# Mutating a nanobody against a Phenylobacterium BON domain

The surface this nanobody covers on a BON domain-containing protein from Phenylobacterium centers on a helix rich in small hydrophobic side chains and a neighboring strand. Charged residues line its edges.

Target sequence: MPELAIYPISDLRIRVEVQDRLRHTPGLDASDIEVKVDHCEVRLGGVVWSDADALRAVAVAVAVDGVKRVKNTLLVQAKRGGMGTGFLAP

Starting nanobody: QVQLVEYGGGSVQAGGYLRLSCVASGSKFRPNYMGWYRQAPGKERELVASISNGGQIIYADSVKGRFTISRDNAKNTVYLQMNSLKPEDTAVYYCAALILRDGFYVYWGQGTQVTVSS

Modelled complex:
Amino acid sequence: MPELAIYPISDLRIRVEVQDRLRHTPGLDASDIEVKVDHCEVRLGGVVWSDADALRAVAVAVAVDGVKRVKNTLLVQAKRGGMGTGFLAP
Amino acid sequence: QVQLVEYGGGSVQAGGYLRLSCVASGSKFRPNYMGWYRQAPGKERELVASISNGGQIIYADSVKGRFTISRDNAKNTVYLQMNSLKPEDTAVYYCAALILRDGFYVYWGQGTQVTVSS
Repeated sequence: MPELAIYPISDLRIRVEVQDRLRHTPGLDASDIEVKVDHCEVRLGGVVWSDADALRAVAVAVAVDGVKRVKNTLLVQAKRGGMGTGFLAP
Repeated sequence: QVQLVEYGGGSVQAGGYLRLSCVASGSKFRPNYMGWYRQAPGKERELVASISNGGQIIYADSVKGRFTISRDNAKNTVYLQMNSLKPEDTAVYYCAALILRDGFYVYWGQGTQVTVSS
């Protein structure tokens, strides 16, 4: 391994690919997910609707070629508004 | 440094079973996430299963009900029990770990081949 970090893909390409794969992940609403990439570190911010969705977003980022680090700062909010409410969030 | 070594790959007939294991060495810290990913020829690497240090588990839809991820903290090992294997499960399977140090670092194993014949 070179003494410098290996960056086989530019940060812009990583960001675009992470964003694209998130948008095409079935059952995941990525519209409120923010993706930033710096020196092959993907930072995930914004909002998702469950712990499972947060973990799935992290897994998508990890799978992208060239990613060295993932920082998960996603906020998890309840999609259904709690127990027994009759209205679902969009 | 940190090394991940996968074991348990091989060839089986459709409907068969395999158990993969991944042993992490050289780490002073428990990984915050461990998981299995796979890559078939000409395809992008994709998630198979992941487990967080808090016990949250996810699976790819294509393996739900057939694959089970677990981890043994005493052995620094993660497992993937693969049941009811199908030809479309044929791929190189990679272990991955995210280790919290100064940020989450991603570490990969070298991969193990799984081949499922019809």

Every structure and binding outcome here comes from computation, not experiment. Residues are numbered sequentially along each chain, not by an antibody scheme. Mutations are always in the binder, and each variant is compared with its parent, the best design so far.

At the start, binder CDR1 and CDR2 meet target L55 and R56, while framework residues cover target A59, V62 and A63. In CDR3, binder F104 and V106 form backbone hydrogen bonds with target V70 and K68.

## S50R, Y59T and D102A

The prediction for S50R, Y59T and D102A is that binding drops sharply. In the parent, binder S50 grazes target L55, Y59 makes a backbone hydrogen bond to target R56, and D102 skims target R69. The variant has no reliable placement, but a long cation at position 50 plausibly suits the hydrophobic helix poorly.

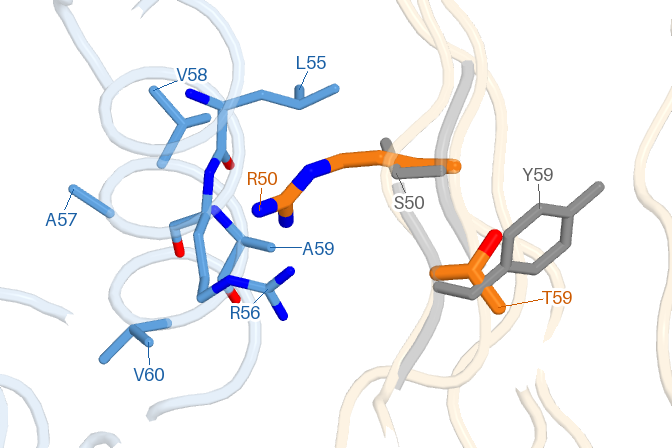
S50R and Y59T overlaid on the parent's pose near target L55, R56 and A59, with old side chains gray, new ones orange and target residues blue. Only one of the repeated predictions is pictured each time, with dashes for its possible hydrogen bonds; a bond that most other predictions lack is treated as absent in the text.

## Y33R, I57V and Y105N

Y33R, I57V and Y105N presumably make the binder far inferior to its parent. Binder Y33 rests on target L55, which I57 only brushes, and Y105 lies against and hydrogen-bonds to target R69. No dependable complex emerges, perhaps because two aromatic contact surfaces give way to polar groups.

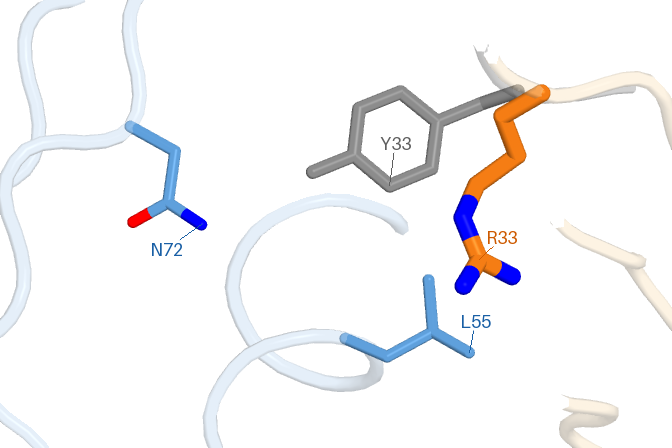
Y33R overlaid on the parent's pose, with target L55 and N72.

## Q56R and L98Y

According to the prediction, Q56R and L98Y leave the binder much worse at holding the target. Binder Q56 sits against target L55, and L98 against target V62. The variant's position is uncertain, though a bulky ring could crowd the snug leucine-valine contact.

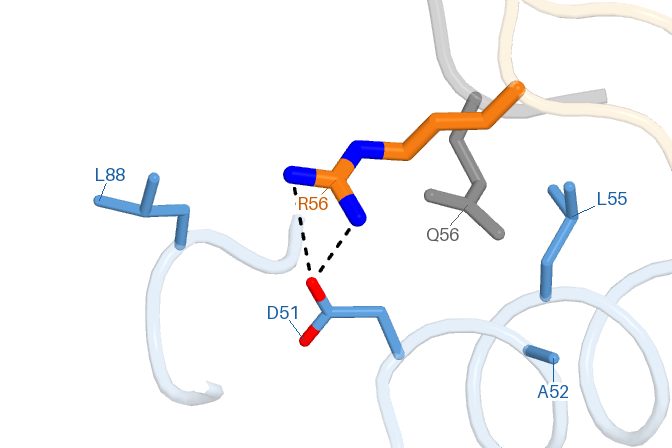
Q56R with target D51, A52 and L55.

## S50Y and G103T

With S50Y and G103T in place, the modelled binder grips the target far better and becomes the parent. Binder Y50 covers target L55 and A59, where serine hardly reached. In CDR3, G103 had no lasting contact, whereas T103 nestles against target E41 and R69 and hydrogen-bonds to E41 and the backbone of V70 and K71.

Threonine's short, hydroxyl-bearing side chain seems well suited to this polar strand edge, although the two mutations cannot be credited separately. Binder Y37 also gains contact with target A59, while Y105 loses its hydrogen bond to target R69.

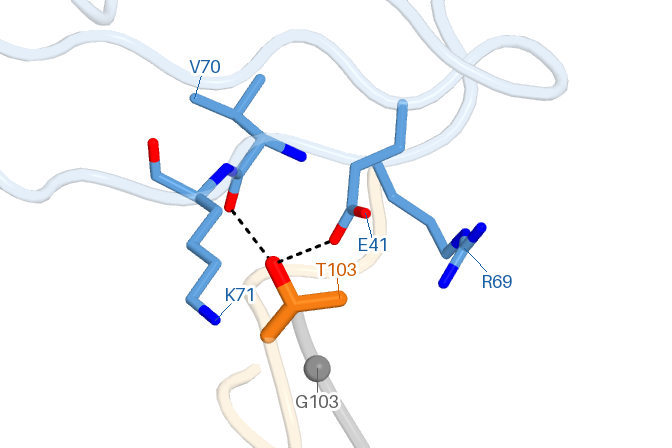
G103T with target E41, R69, V70 and K71.

## I58E and F104M

Consider I58E and F104M, which are expected to weaken binding greatly. Binder I58 lies across target L55 and R56, and F104 covers target V70. The variant finds no convincing fit. Glutamate might pair with the arginine, but it gives up hydrophobic surface, while methionine replaces a rigid ring with a flexible chain.

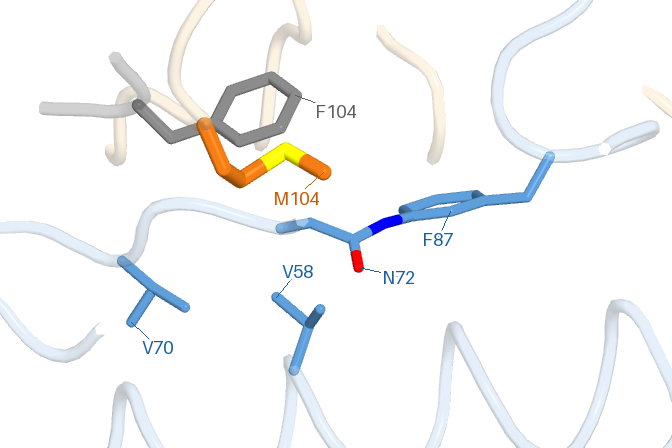
F104M with target V58, V70, N72 and F87.

## L98Y, F104Y and Y105I

The computed call for L98Y, F104Y and Y105I is much weaker binding. These CDR3 positions meet target V62, V70 and R69, respectively, and the new contacts cannot be established. L98Y has now appeared in two unsettled complexes, which makes it a suspect.

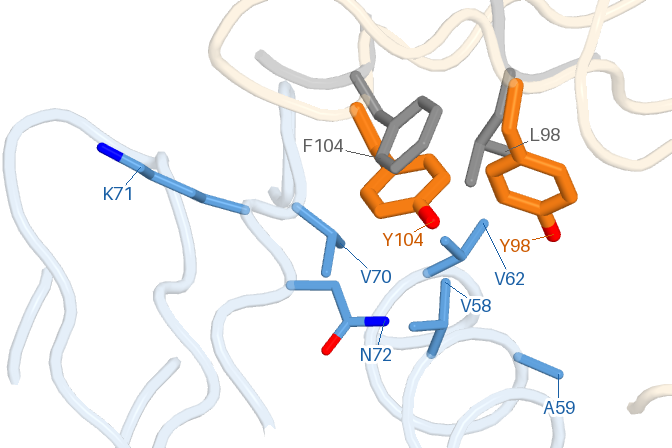
F104Y and L98Y with target V58, V62 and V70.

## Y50R and I58V

Y50R and I58V should, by prediction, fall far short of the parent. Arginine replaces the ring covering target L55 and A59, and valine shortens the side chain on target L55 and R56. No trustworthy arrangement results, again suggesting that the helix disfavors a cation at binder position 50.

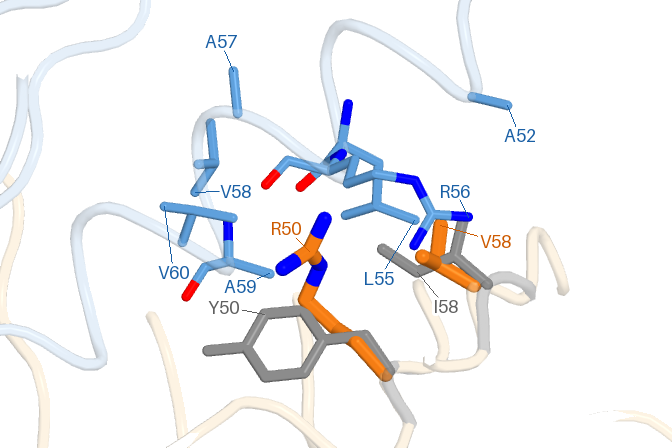
I58V and Y50R overlaid on the parent's pose, with target L55, R56 and A59.

## N32T, Q56I and F104Y

The model finds that N32T, Q56I and F104Y make the binder better at holding the target, so all three carry forward. Binder Q56 only skims target D51 and L55 in this parent, while I56 settles against both. A branched hydrocarbon plausibly complements the target's leucine better than an amide does.

Binder Y104 keeps phenylalanine's side-chain contact and backbone bond with target V70, so F104Y alone is unlikely to explain the earlier loss. Binder position 32, in CDR1, makes no persistent contact before or after.

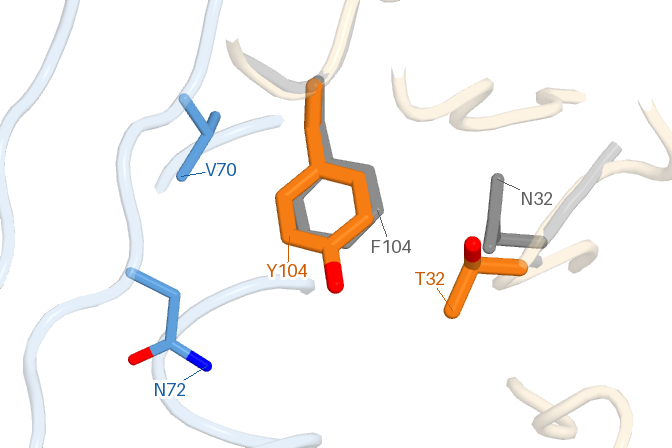
F104Y and N32T with target V70 and N72.

## I56M and T103E

With I56M and T103E, the binder is predicted to bind less well. Binder M56 retains target D51 and L55 and also reaches A52. Binder E103, however, loses threonine's hydrogen bonds and puts a negative charge beside target E41. That repulsion probably outweighs a new contact between binder V106 and target R69.

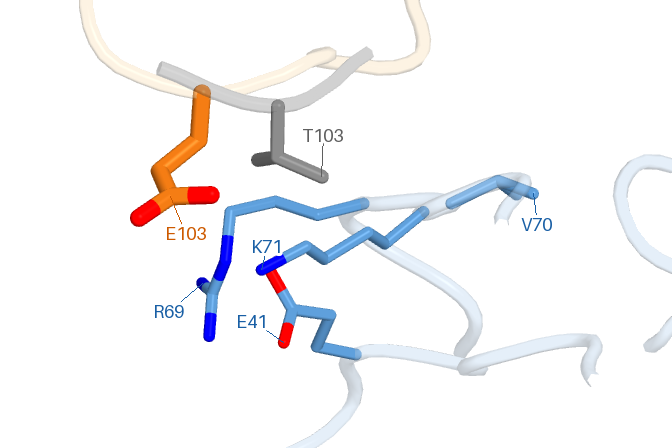
T103E with target E41, R69, V70 and K71.

## I51V, Y104D and V106Q

Take I51V, Y104D and V106Q, which steeply reduce predicted binding. Binder I51 is marginal to target L55, but Y104 covers target V70, and V106 contacts target V62 and K68. The complex is unresolved, and polar groups on these valines are a likely cause.

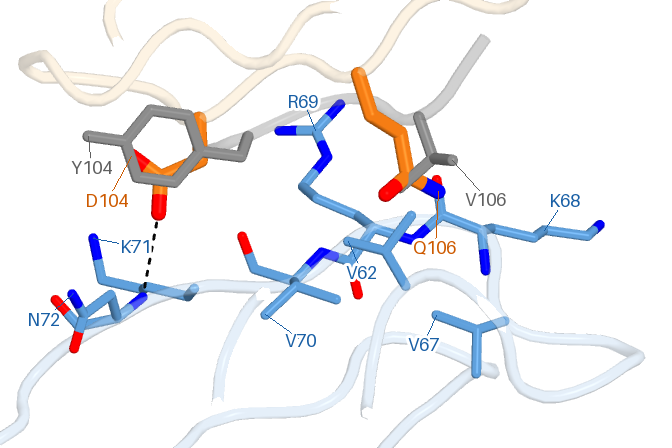
Y104D and V106Q with target V62, K68 and V70.

## I58M and V106D

For I58M and V106D, predicted binding is far down. Binder I58 spans target A52, L55 and R56 in the parent, and the variant has no credible docking. Aspartate might attract target K68, but burying its charge against target V62 would be costly.

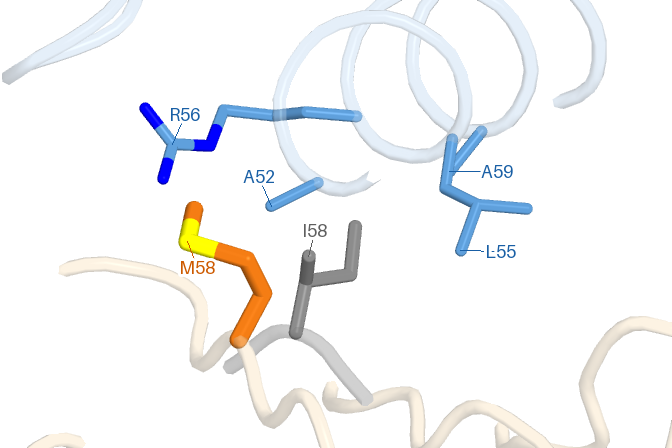
I58M with target A52, L55, R56 and A59.

## Y59W and Y104H

Y59W and Y104H are computed to make the binder far inferior to the parent. Both positions keep their backbone bonds, to target R56 and V70, but the smaller, more polar H104 ring leans on target K71 instead of V70.

Binder L98 shifts from target V62 to V70, and E44 and R45 lose target R21. New contacts with target N72 and K68 apparently do not compensate.

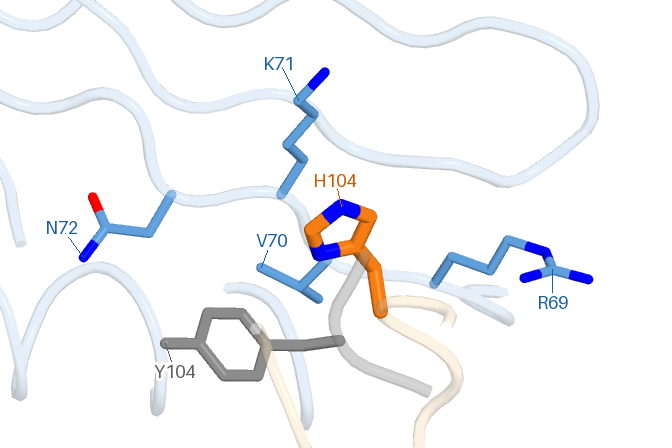
Y104H with target R69, V70, K71 and N72.

## Y104F and Y105G

In the prediction, Y104F and Y105G give a much poorer hold on the target. Binder F104 keeps target V70 and adds K71, but G105 has no side chain to lay along target R69. Binder T103 loses its hydrogen bond to target E41, and L98 leaves target V62. Glycine's flexibility may loosen the whole loop.

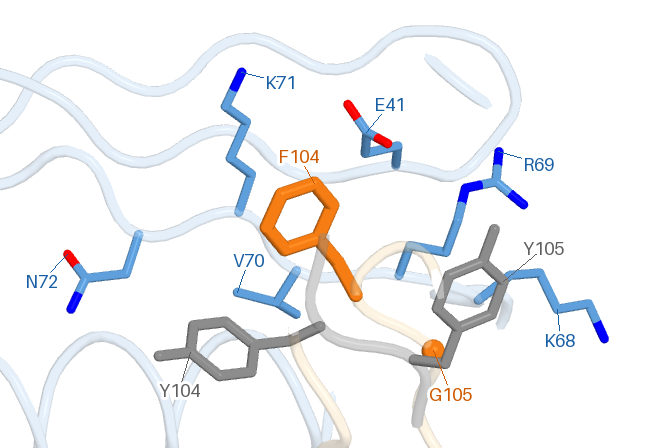
Y104F and Y105G with target E41, K68, R69 and V70.

## Y33I and Y50S

With Y33I and Y50S, the modelled binder holds the target better and becomes the parent. Binder I33 preserves the contact with target L55, while the restored S50 only brushes target L55 and A59.

In the framework, binder R45 gains a hydrogen bond to the backbone of target A63, and D61 meets target P26. Removing two large rings may let the nanobody seat more comfortably. Y50 is evidently dispensable here, which points toward T103 as the lasting source of the earlier gain.

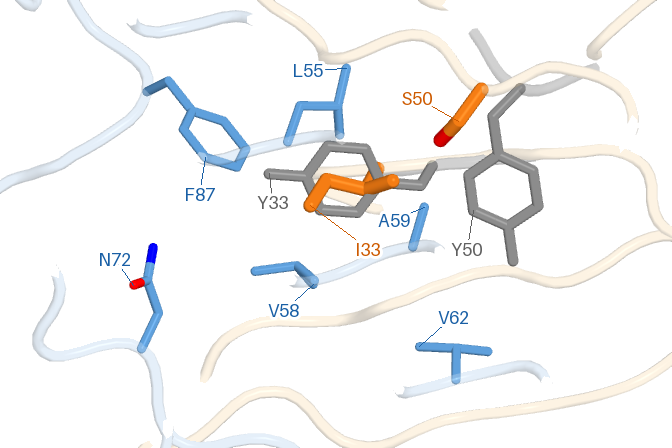
Y33I and Y50S with target L55, V58, A59 and V62.

## Y104F and V106Y

Consider Y104F and V106Y, which are expected to impair binding severely. Binder Y104 now touches target V70 and N72, and V106 fits against target V62 and K68. The variant cannot be placed with confidence. Phenylalanine served at 104 in earlier parents, so crowding by Y106 seems the likelier cause.

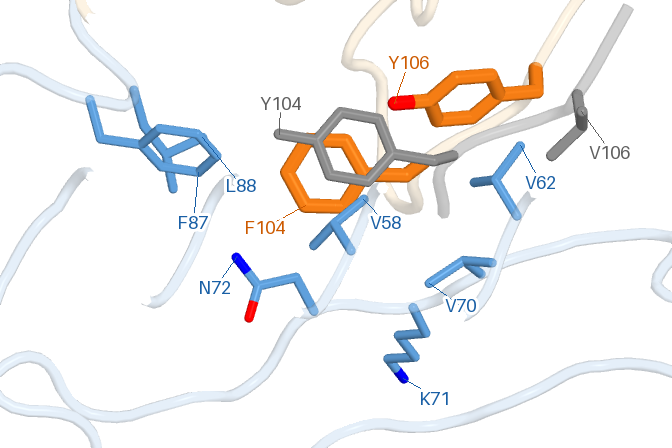
Y104F and V106Y with target V62, V70 and N72.

## S50W, Y105Q and V106Q

The forecast for S50W, Y105Q and V106Q is a large fall in binding. Binder W50 reaches target V58, A59 and V62, but Y37 and L98 lose V62, and R45 loses its bond to target A63.

Binder Q105 trades contact with target R69 for a hydrogen bond to the K68 backbone. Q106 still touches target V62 but bonds to the V67 backbone, giving up the pairing with K68. The new contacts seem to displace more useful ones.

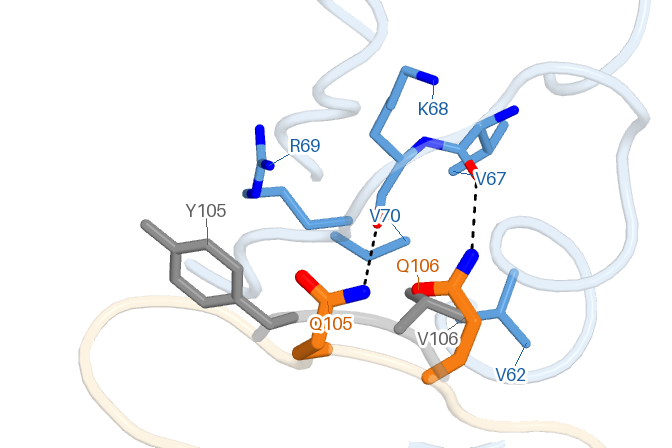
V106Q and Y105Q with target V62, V67, K68 and R69.

## S50H, I51D and Y105W

S50H, I51D and Y105W presumably leave the binder inferior to its parent. Binder W105 maintains the contact with target R69 and H50 meets target A59, while D51 loses isoleucine's slight touch on target L55.

Binder I33, Y37 and R45 lose contacts with target L55, A59 and A63, respectively. Position 51 usually faces a nanobody's core, so a charge there may distort CDR2.

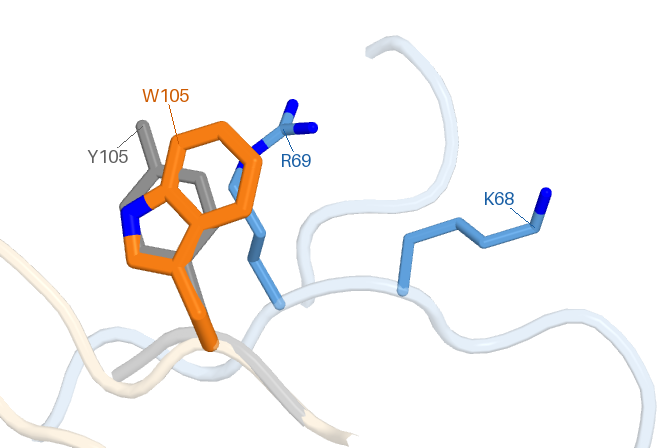
Y105W with target K68 and R69.

## What this target wants from a binder

The best design carries N32T, Y33I, Q56I, G103T and F104Y. It has a confidently modelled interface and is predicted to bind far better than the start.

Final sequence: QVQLVEYGGGSVQAGGYLRLSCVASGSKFRPTIMGWYRQAPGKERELVASISNGGIIIYADSVKGRFTISRDNAKNTVYLQMNSLKPEDTAVYYCAALILRDTYYVYWGQGTQVTVSS

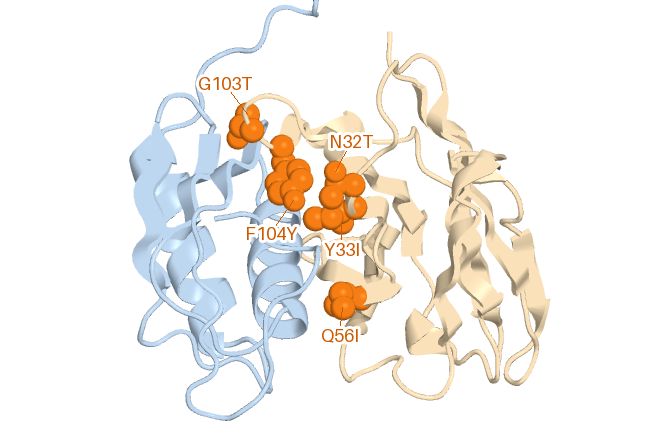
The final complex, with the target pale blue, the binder pale orange and side chains that differ from the start as orange spheres.

Along the helix, the predictions favor branched hydrophobic side chains: binder I33, I56 and I58 around target L55, and L98 and V106 against target V62. Framework Y37, L47 and W108 complete this cover, while E44 and R45 engage target R21.

At the strand, they favor threonine at binder 103 for hydrogen bonding, tyrosine or phenylalanine at 104 over target V70, and a ring at 105 along target R69. The backbone bonds to target K68 and V70 are worth preserving.

They disfavor an acid facing target E41, charges on the hydrophobic helix face, tyrosine at binder 98, and polar or bulky replacements at 106. Because every variant combines mutations, these preferences remain inferences.